# Minibinder design against MgrA

The target is the HTH-type transcriptional regulator MgrA.

Target sequence: MTNSFDVSDYQRYAQAARLVARTHIKLVEALDAELAAFDISTAQYAVMAALVAGRAHTAAQICHELSYDSGAMTRMLDRLAHKDLLLRKRSLDDRRTVLVELTAHGQALYPAMLARTNLVLRQFFTRYEGDELETLAALLQKTAIS

Starting binder sequence: SKESEEELEKIYEEFAEEALKLYKKGRKKYKKLKKKGDKVDPEEFEKLYRAIRKEFNKIERKFQEKLEKFERKNQ

The predicted pose of the binder on its target:
């Protein structure tokens, strides 16, 4: 094997990168369109979903779960709090820890958001046959968990 | 089959549409309470949230019944 730059490998990697990016853009566009009725974005919905699922309980955990920078997360949480969908409070045990919860208002409205986003996910992913969707998820997980 | 897939899709679409209508009605009532500011009794918000939850449970039961019937029909 030579040390020369391999243009064919670059082309394969670039194509995969473009397809992943395009798929993500299309999915977010579809979700944003449905979530517009709730006056929230896909990113804002993802925060609420992580809290409901029990995958996160602190601002830092949400930030890690969604792979957002801390500044973007702070602005996101501010917007959701102003909509009375979540609240933040300092942990009594560790004042550096910011606990995040859905408000009663957020909890009451979330099921409708879930019902609409579930319809989008069905329409987007039912085109895969057999175990193609499970295979796709397994392949993507190799890079999403690093 | 294509016909079964279309039937299933309509079941999900109906559920999602009813959920959206409930959200819009609930949001309208929430905004009215919020405009009252400090004058609103906190119990009014709890009453609203209980009503929303009760109505959503009815919508969800209807959806689940349609799904179960669809599954038996298409075994």

All structures and binding effects described here are computed predictions, and none has been measured.

## Helix 1 against the target's F38 and A112

Versus the starting sequence, the Y23V/Y30F variant is predicted to be a much weaker binder. The binder's Y23 lies against target F38 and L109 and hydrogen-bonds to the F38 backbone, while its Y30 rests on H105 and hydrogen-bonds to D84. Both hydroxyls disappear together and no reliable complex emerges, so neither swap can be singled out.

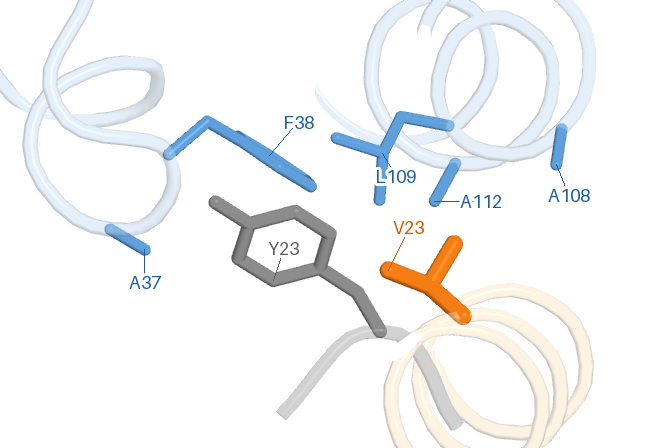
Y23V near target F38, L109 and A112, with the old side chain gray, the new one orange and target residues blue. Dashes in these pictures mark polar contacts in a single prediction; a bond that most other predictions lack is treated as absent in the text.

For the A19H variant, predicted affinity falls sharply relative to the parent sequence, meaning the best design so far. The alanine on helix 1 meets only target A112, whereas histidine also reaches P111 and A115. The wider contact does not explain the loss, though the ring may be hard to accommodate among its present neighbors.

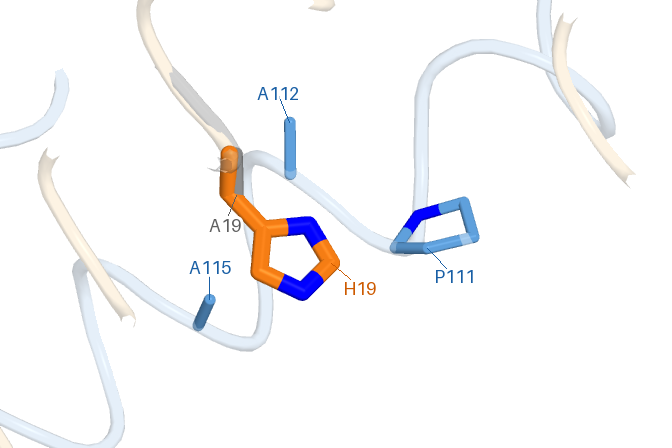
A19H beside target P111, A112 and A115.

When it comes to E13R/A16V/E17S/Y23F, modelled binding gets much worse. In the parent sequence, E13 touches target L119, A16 sits against R116 and L119, and E17 forms a salt bridge with R116. The variant removes acidic groups near that arginine, enlarges residue 16 and drops the hydroxyl at 23. It has no dependable pose to tell these effects apart.

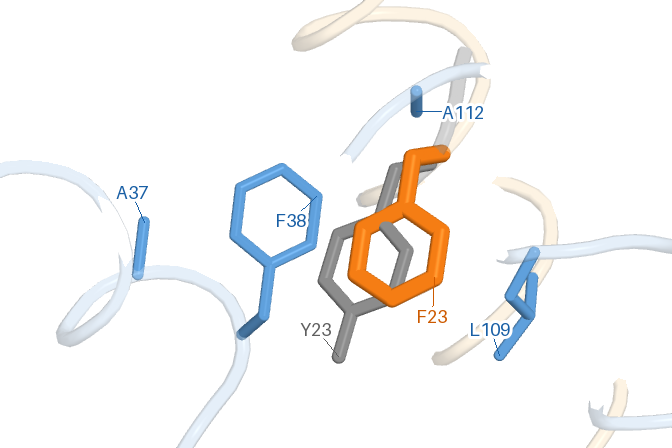
Y23F near target F38 and L109, with the variant overlaid on the earlier design's pose.

Relative to the parent sequence, A16Q/E17Y/Y23W/I52M is predicted to strongly disfavor complex formation. Larger side chains replace those facing target R116 and F38, and the acid that pairs with R116 is gone. I52, on helix 2, only grazes target A108 beforehand. Crowding is plausible, but the variant's placement is too uncertain to confirm it.

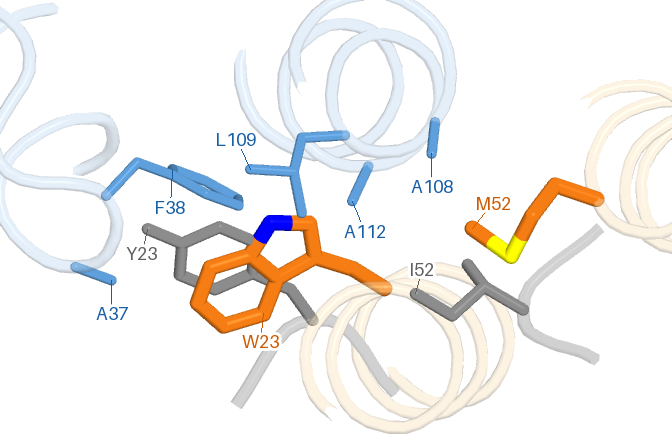
Y23W and I52M near target F38, A108 and L109.

## Both helices along the target's A104 to L119 stretch

Versus the parent sequence, the Y49W variant is expected to be the weaker binder. Y49 on helix 2 lies against target A104, H105 and A108, and tryptophan keeps these neighbors while adding L109. The contacts give no clear reason for the decline, but extra ring surface does not appear to help here.

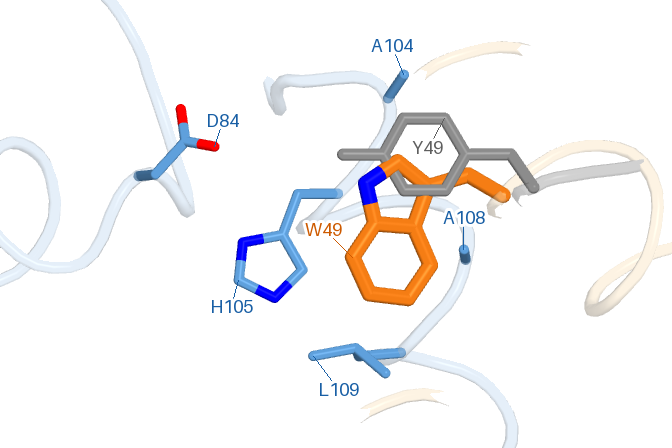
Y49W beside target A104, H105, A108 and L109.

For the F15M/A16V/Y23V variant, expected affinity drops steeply. The swaps remove the ring covering target A115, put a branched side chain against R116 and L119, and shorten the residue reaching F38. No credible pose results, and the cause cannot be assigned to any one swap.

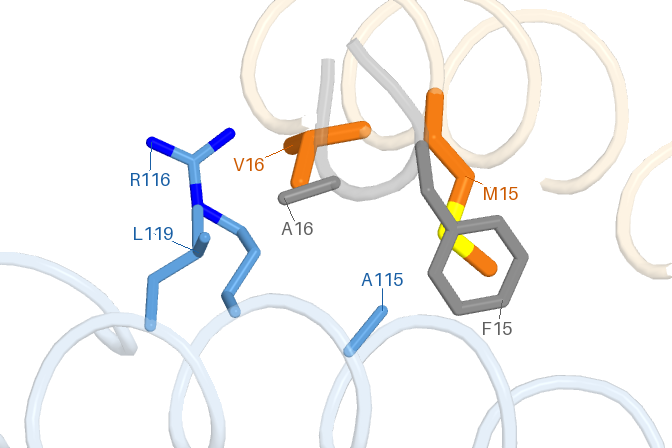
A16V and F15M near target A115, R116 and L119.

With E17D, predicted binding to the target gets better. The shorter acid keeps the salt bridge to target R116. Elsewhere, the binder's E9 gains a salt bridge to R122 and its Y49 a hydrogen bond to H105, suggesting that aspartate lets the binder settle a little differently. This variant becomes the parent sequence.

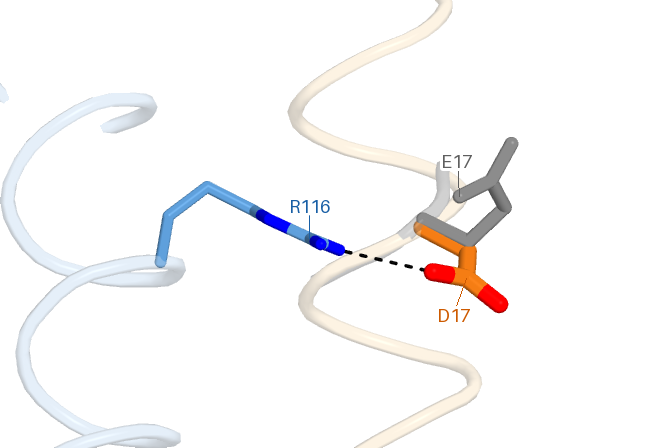
E17D beside target R116.

Relative to the new parent sequence, A16L/Y23H/Y49D/R53Q seems to strongly disfavor the modelled complex. Leucine adds bulk where the binder's backbone hydrogen-bonds to target R116, histidine makes the contact with F38 and L109 more polar, and aspartate replaces the ring against A104, H105 and A108. R53 has no lasting target contact to lose. Without a trustworthy pose, the contributions remain unresolved.

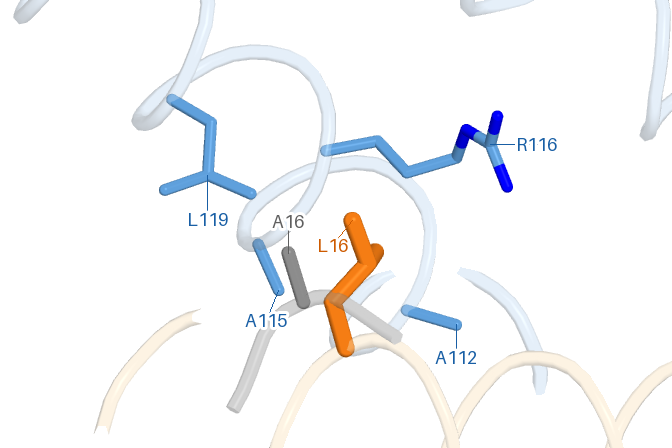
A16L near target A112, A115, R116 and L119.

Versus the parent sequence, the F15L/R53Q variant is predicted to be the weaker binder. Leucine still meets target A115, and residue 53 makes no consistent contact in either form. A smaller hydrophobic cover over A115 could account for the decline, although the lost positive charge at 53 cannot be excluded.

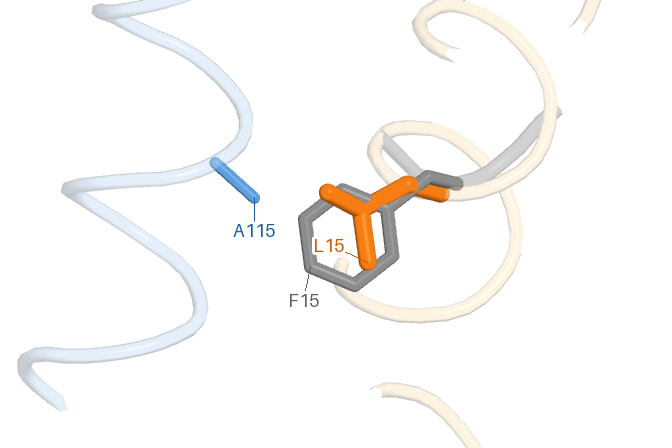
F15L beside target A115.

For the E44D variant, predicted affinity stays about level. Neither acid at this helix 2 position keeps contact with the target, and the charge is unchanged, so little effect is unsurprising. The parent sequence retains E44.

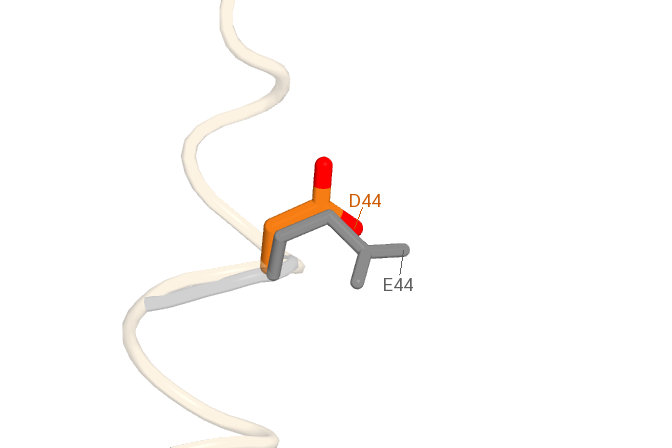
E44D, with no target residue near enough to be drawn.

As for D17S/Y23E, computed binding gets far worse, and no convincing complex forms. Serine cannot keep the salt bridge to target R116, and glutamate brings a charge to the hydrophobic F38 and L109. Either could be costly, and this variant does not separate them.

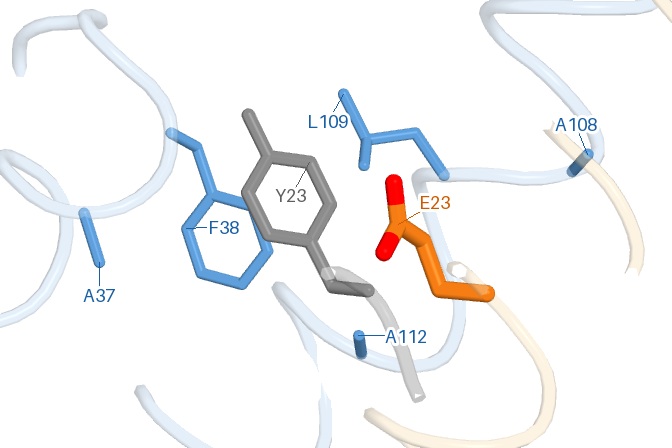
Y23E near target F38, L109 and A112.

Relative to the parent sequence, E13F/A16E/Y49R/R53Y is expected to strongly disfavor complex formation. The swaps put a ring beside target L119, a longer, charged residue against R116, an arginine in place of the tyrosine bonded to H105, and a tyrosine at the previously unengaged position 53. The pose is unreliable, so there is no evidence that E16 pairs with R116.

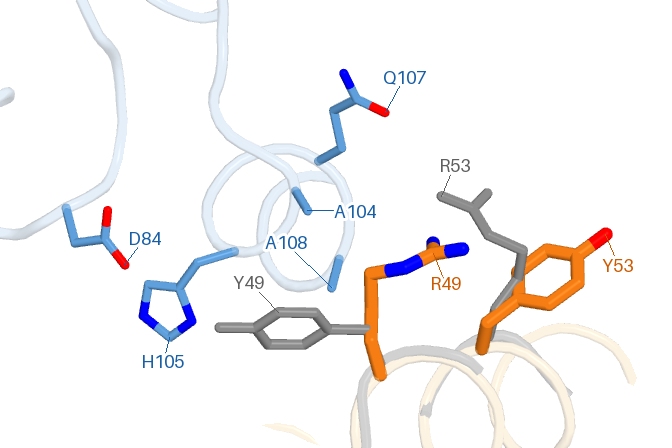
Y49R and R53Y near target A104, H105, Q107 and A108, with the variant overlaid on the earlier design's pose.

## The target's H105 and L109 patch and the middle of helix 1

Versus the parent sequence, the G26Y/F56V variant is modelled as the stronger binder. G26 on helix 1 has no persistent contact, whereas tyrosine lies against target H105, A108 and L109 and hydrogen-bonds to H105. The binder's Y49 gives up its own H105 hydrogen bond and its A108 contact, and A16 gains contact with A115. On helix 2, valine still meets target P111 as phenylalanine does. Filling the space at 26 is the likelier source of the gain, though the swaps are not tested separately. Both are carried forward.

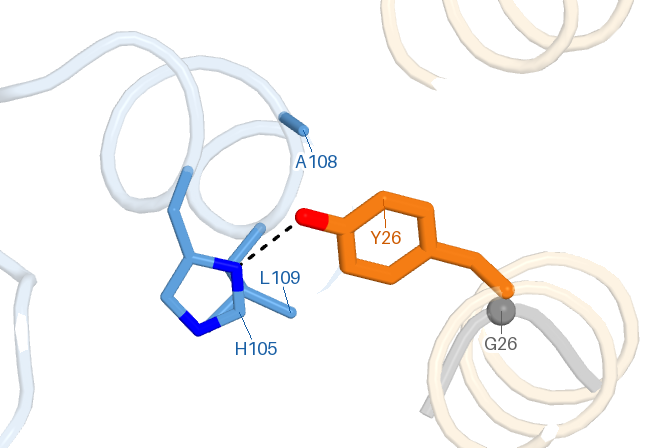
G26Y beside target H105, A108 and L109.

For the A16R variant, predicted affinity falls a long way, and the binder has no well-defined pose. A16 nestles against target A115, R116 and L119, with its backbone hydrogen-bonded to R116. Since this swap is made alone, the loss belongs to position 16. Arginine is probably too large for so close an approach, and it also brings like charges together.

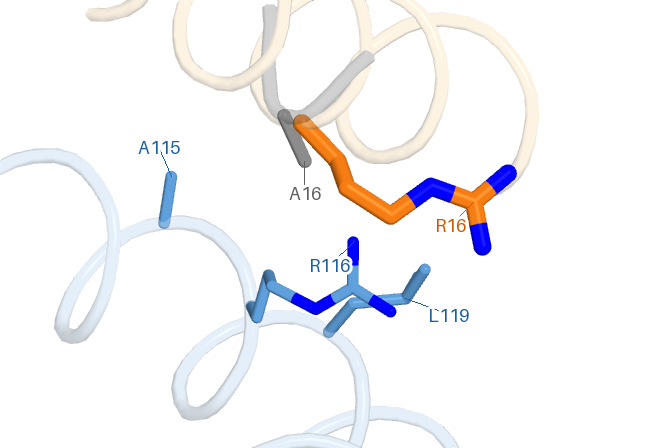
A16R near target A115, R116 and L119.

When it comes to E5Q/R27M/K54R, modelled binding improves. R27 only brushes target A37, while methionine settles against L109, a suitable partner for a flexible hydrophobic chain. Q5 makes marginal contact with R122 and T126, where E5 has nothing steady, and residue 54 stays unengaged. M27 offers the clearest explanation without being isolated, and all three swaps enter the parent sequence.

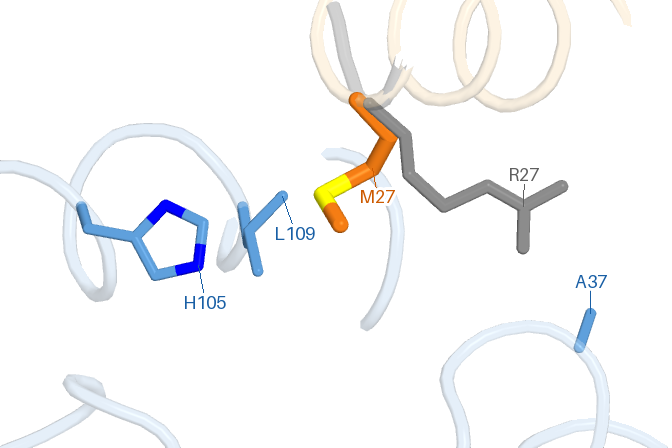
R27M near target A37, H105 and L109.

Relative to the parent sequence, E13Q/A19H/Y23A/R53K is predicted to favor complex formation, and the whole set is kept. Q13 sits more fully against target L119 than E13 does, and H19 again spans P111, A112 and A115. Y23, which at this stage hydrogen-bonds to the target's A37 backbone and lies against F38 and L109, gives way to an alanine that scarcely reaches F38, L109 and A112. K53 loses the arginine's faint contact with Q107, while the binder's I52 now rests on A108.

A19H is heavily penalized alone in the starting sequence, yet here it belongs to an improved design with the same histidine contacts. Shrinking residue 23, one helical turn away, may make room for it, as may the earlier F56V. Y26 and M27 also now cover target L109, which could make Y23 dispensable.

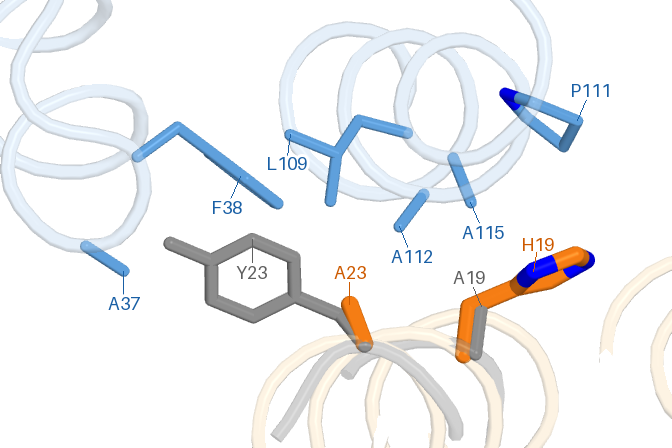
Y23A and A19H near target F38, L109, P111, A112 and A115.

## The target's R116 to R122 stretch and the helix 2 edge

Versus the parent sequence, the Q13I/A16M variant is predicted to be a far weaker binder. I13 still touches target L119, and M16 keeps the alanine's neighbors and backbone hydrogen bond. However, the salt bridges from binder E9 to target R122 and from D17 to R116 are lost, despite new contacts from L8 to R122 and E9 to Q123. Methionine may be displacing the helix, though I13 could contribute.

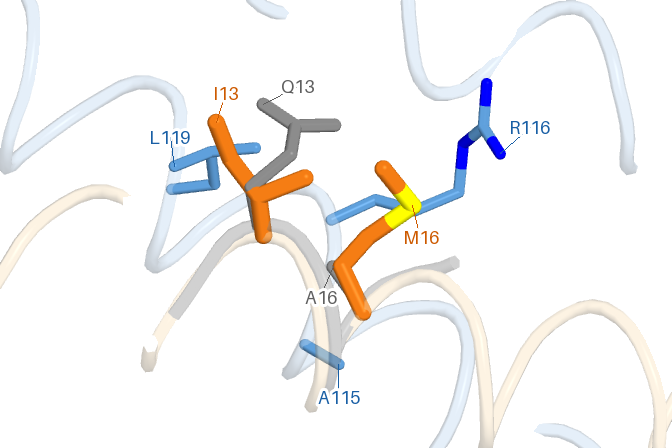
A16M and Q13I near target A115, R116 and L119.

For the Y12D/A16Y variant, expected affinity falls greatly. D12 stays against target R122 and adds a salt bridge, but the binder's E9 loses its own bridge to that arginine. Y16 meets A115, N118 and L119, giving up the contact and backbone hydrogen bond with R116, and binder F15 comes away from A115. Bulk at 16 again looks disruptive, although losing the ring at 12 may also matter.

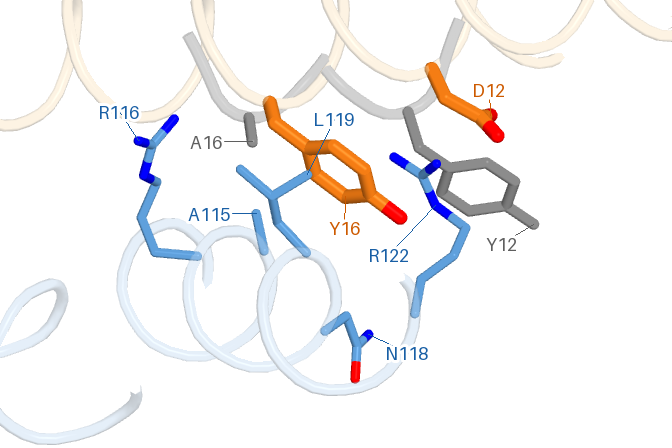
A16Y and Y12D near target A115, R116, N118, L119 and R122.

With Y49L/V56A, predicted binding stays roughly where it was. Y49 now rests only on target A104, and leucine does the same. Alanine at 56 loses the P111 contact with no evident net cost, suggesting that these helix 2 positions have become secondary. The parent sequence is unchanged.

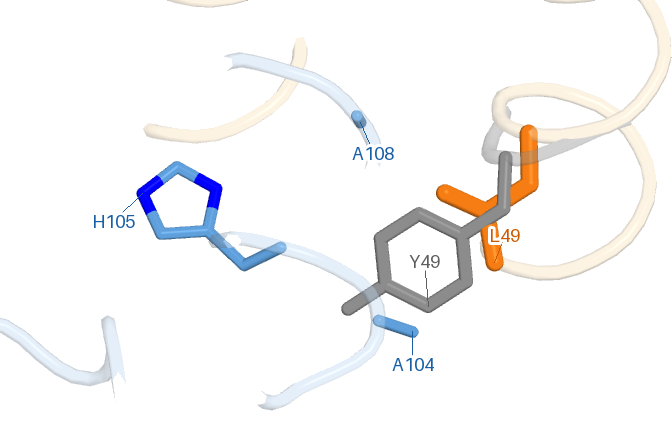
Y49L near target A104, H105 and A108.

## What MgrA wants from a binder

The best design is the E13Q/A19H/Y23A/R53K variant, which also carries E5Q, E17D, G26Y, R27M, K54R and F56V. It is predicted to bind far better than the start, with a confidently modelled interface.

Final binder sequence: SKESQEELEKIYQEFADEHLKLAKKYMKKYKKLKKKGDKVDPEEFEKLYRAIKREVNKIERKFQEKLEKFERKNQ

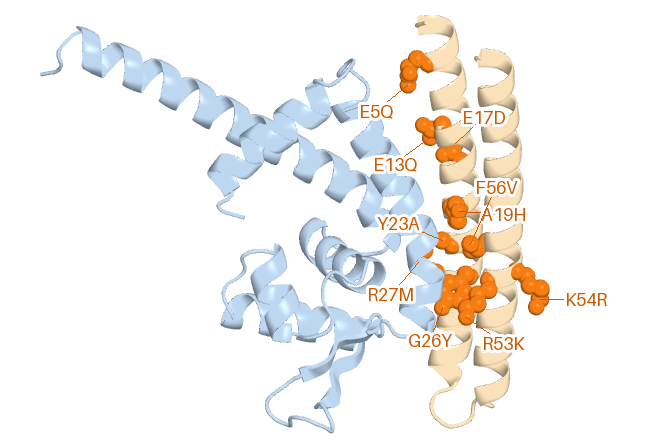
The final complex, with the target pale blue, the binder pale orange and side chains that differ from the start as orange spheres.

The predictions favor an interface carried mainly by binder helix 1. Position 16 should stay small, with alanine against target A115, R116 and L119. Every variant that enlarges it fares much worse, although only A16R tests this alone. Around it, the models favor acids at 9 and 17 for target R122 and R116, with aspartate preferred over glutamate at 17. The best design also keeps Y12 on R122, Q13 on L119, F15 on A115 and L20 on R116.

Farther along, the predictions favor aromatic and hydrophobic cover for target H105, A108 and L109, supplied by Y26, M27 and Y30, with the tyrosines hydrogen-bonding to H105 and D84. Histidine at 19 is favored only in the later setting, which includes alanine at 23, so it should not be transferred alone. Helix 2 adds modest hydrophobic support through Y49, I52 and V56 on target A104, A108 and P111, and tolerates smaller residues at 49 and 56 once Y26 is present.

The predictions argue against bulk at 16, tryptophan at 49 and combinations that give up the salt bridge to R116. They also caution against judging a swap by added contacts alone, since its effect can depend on the surrounding side chains.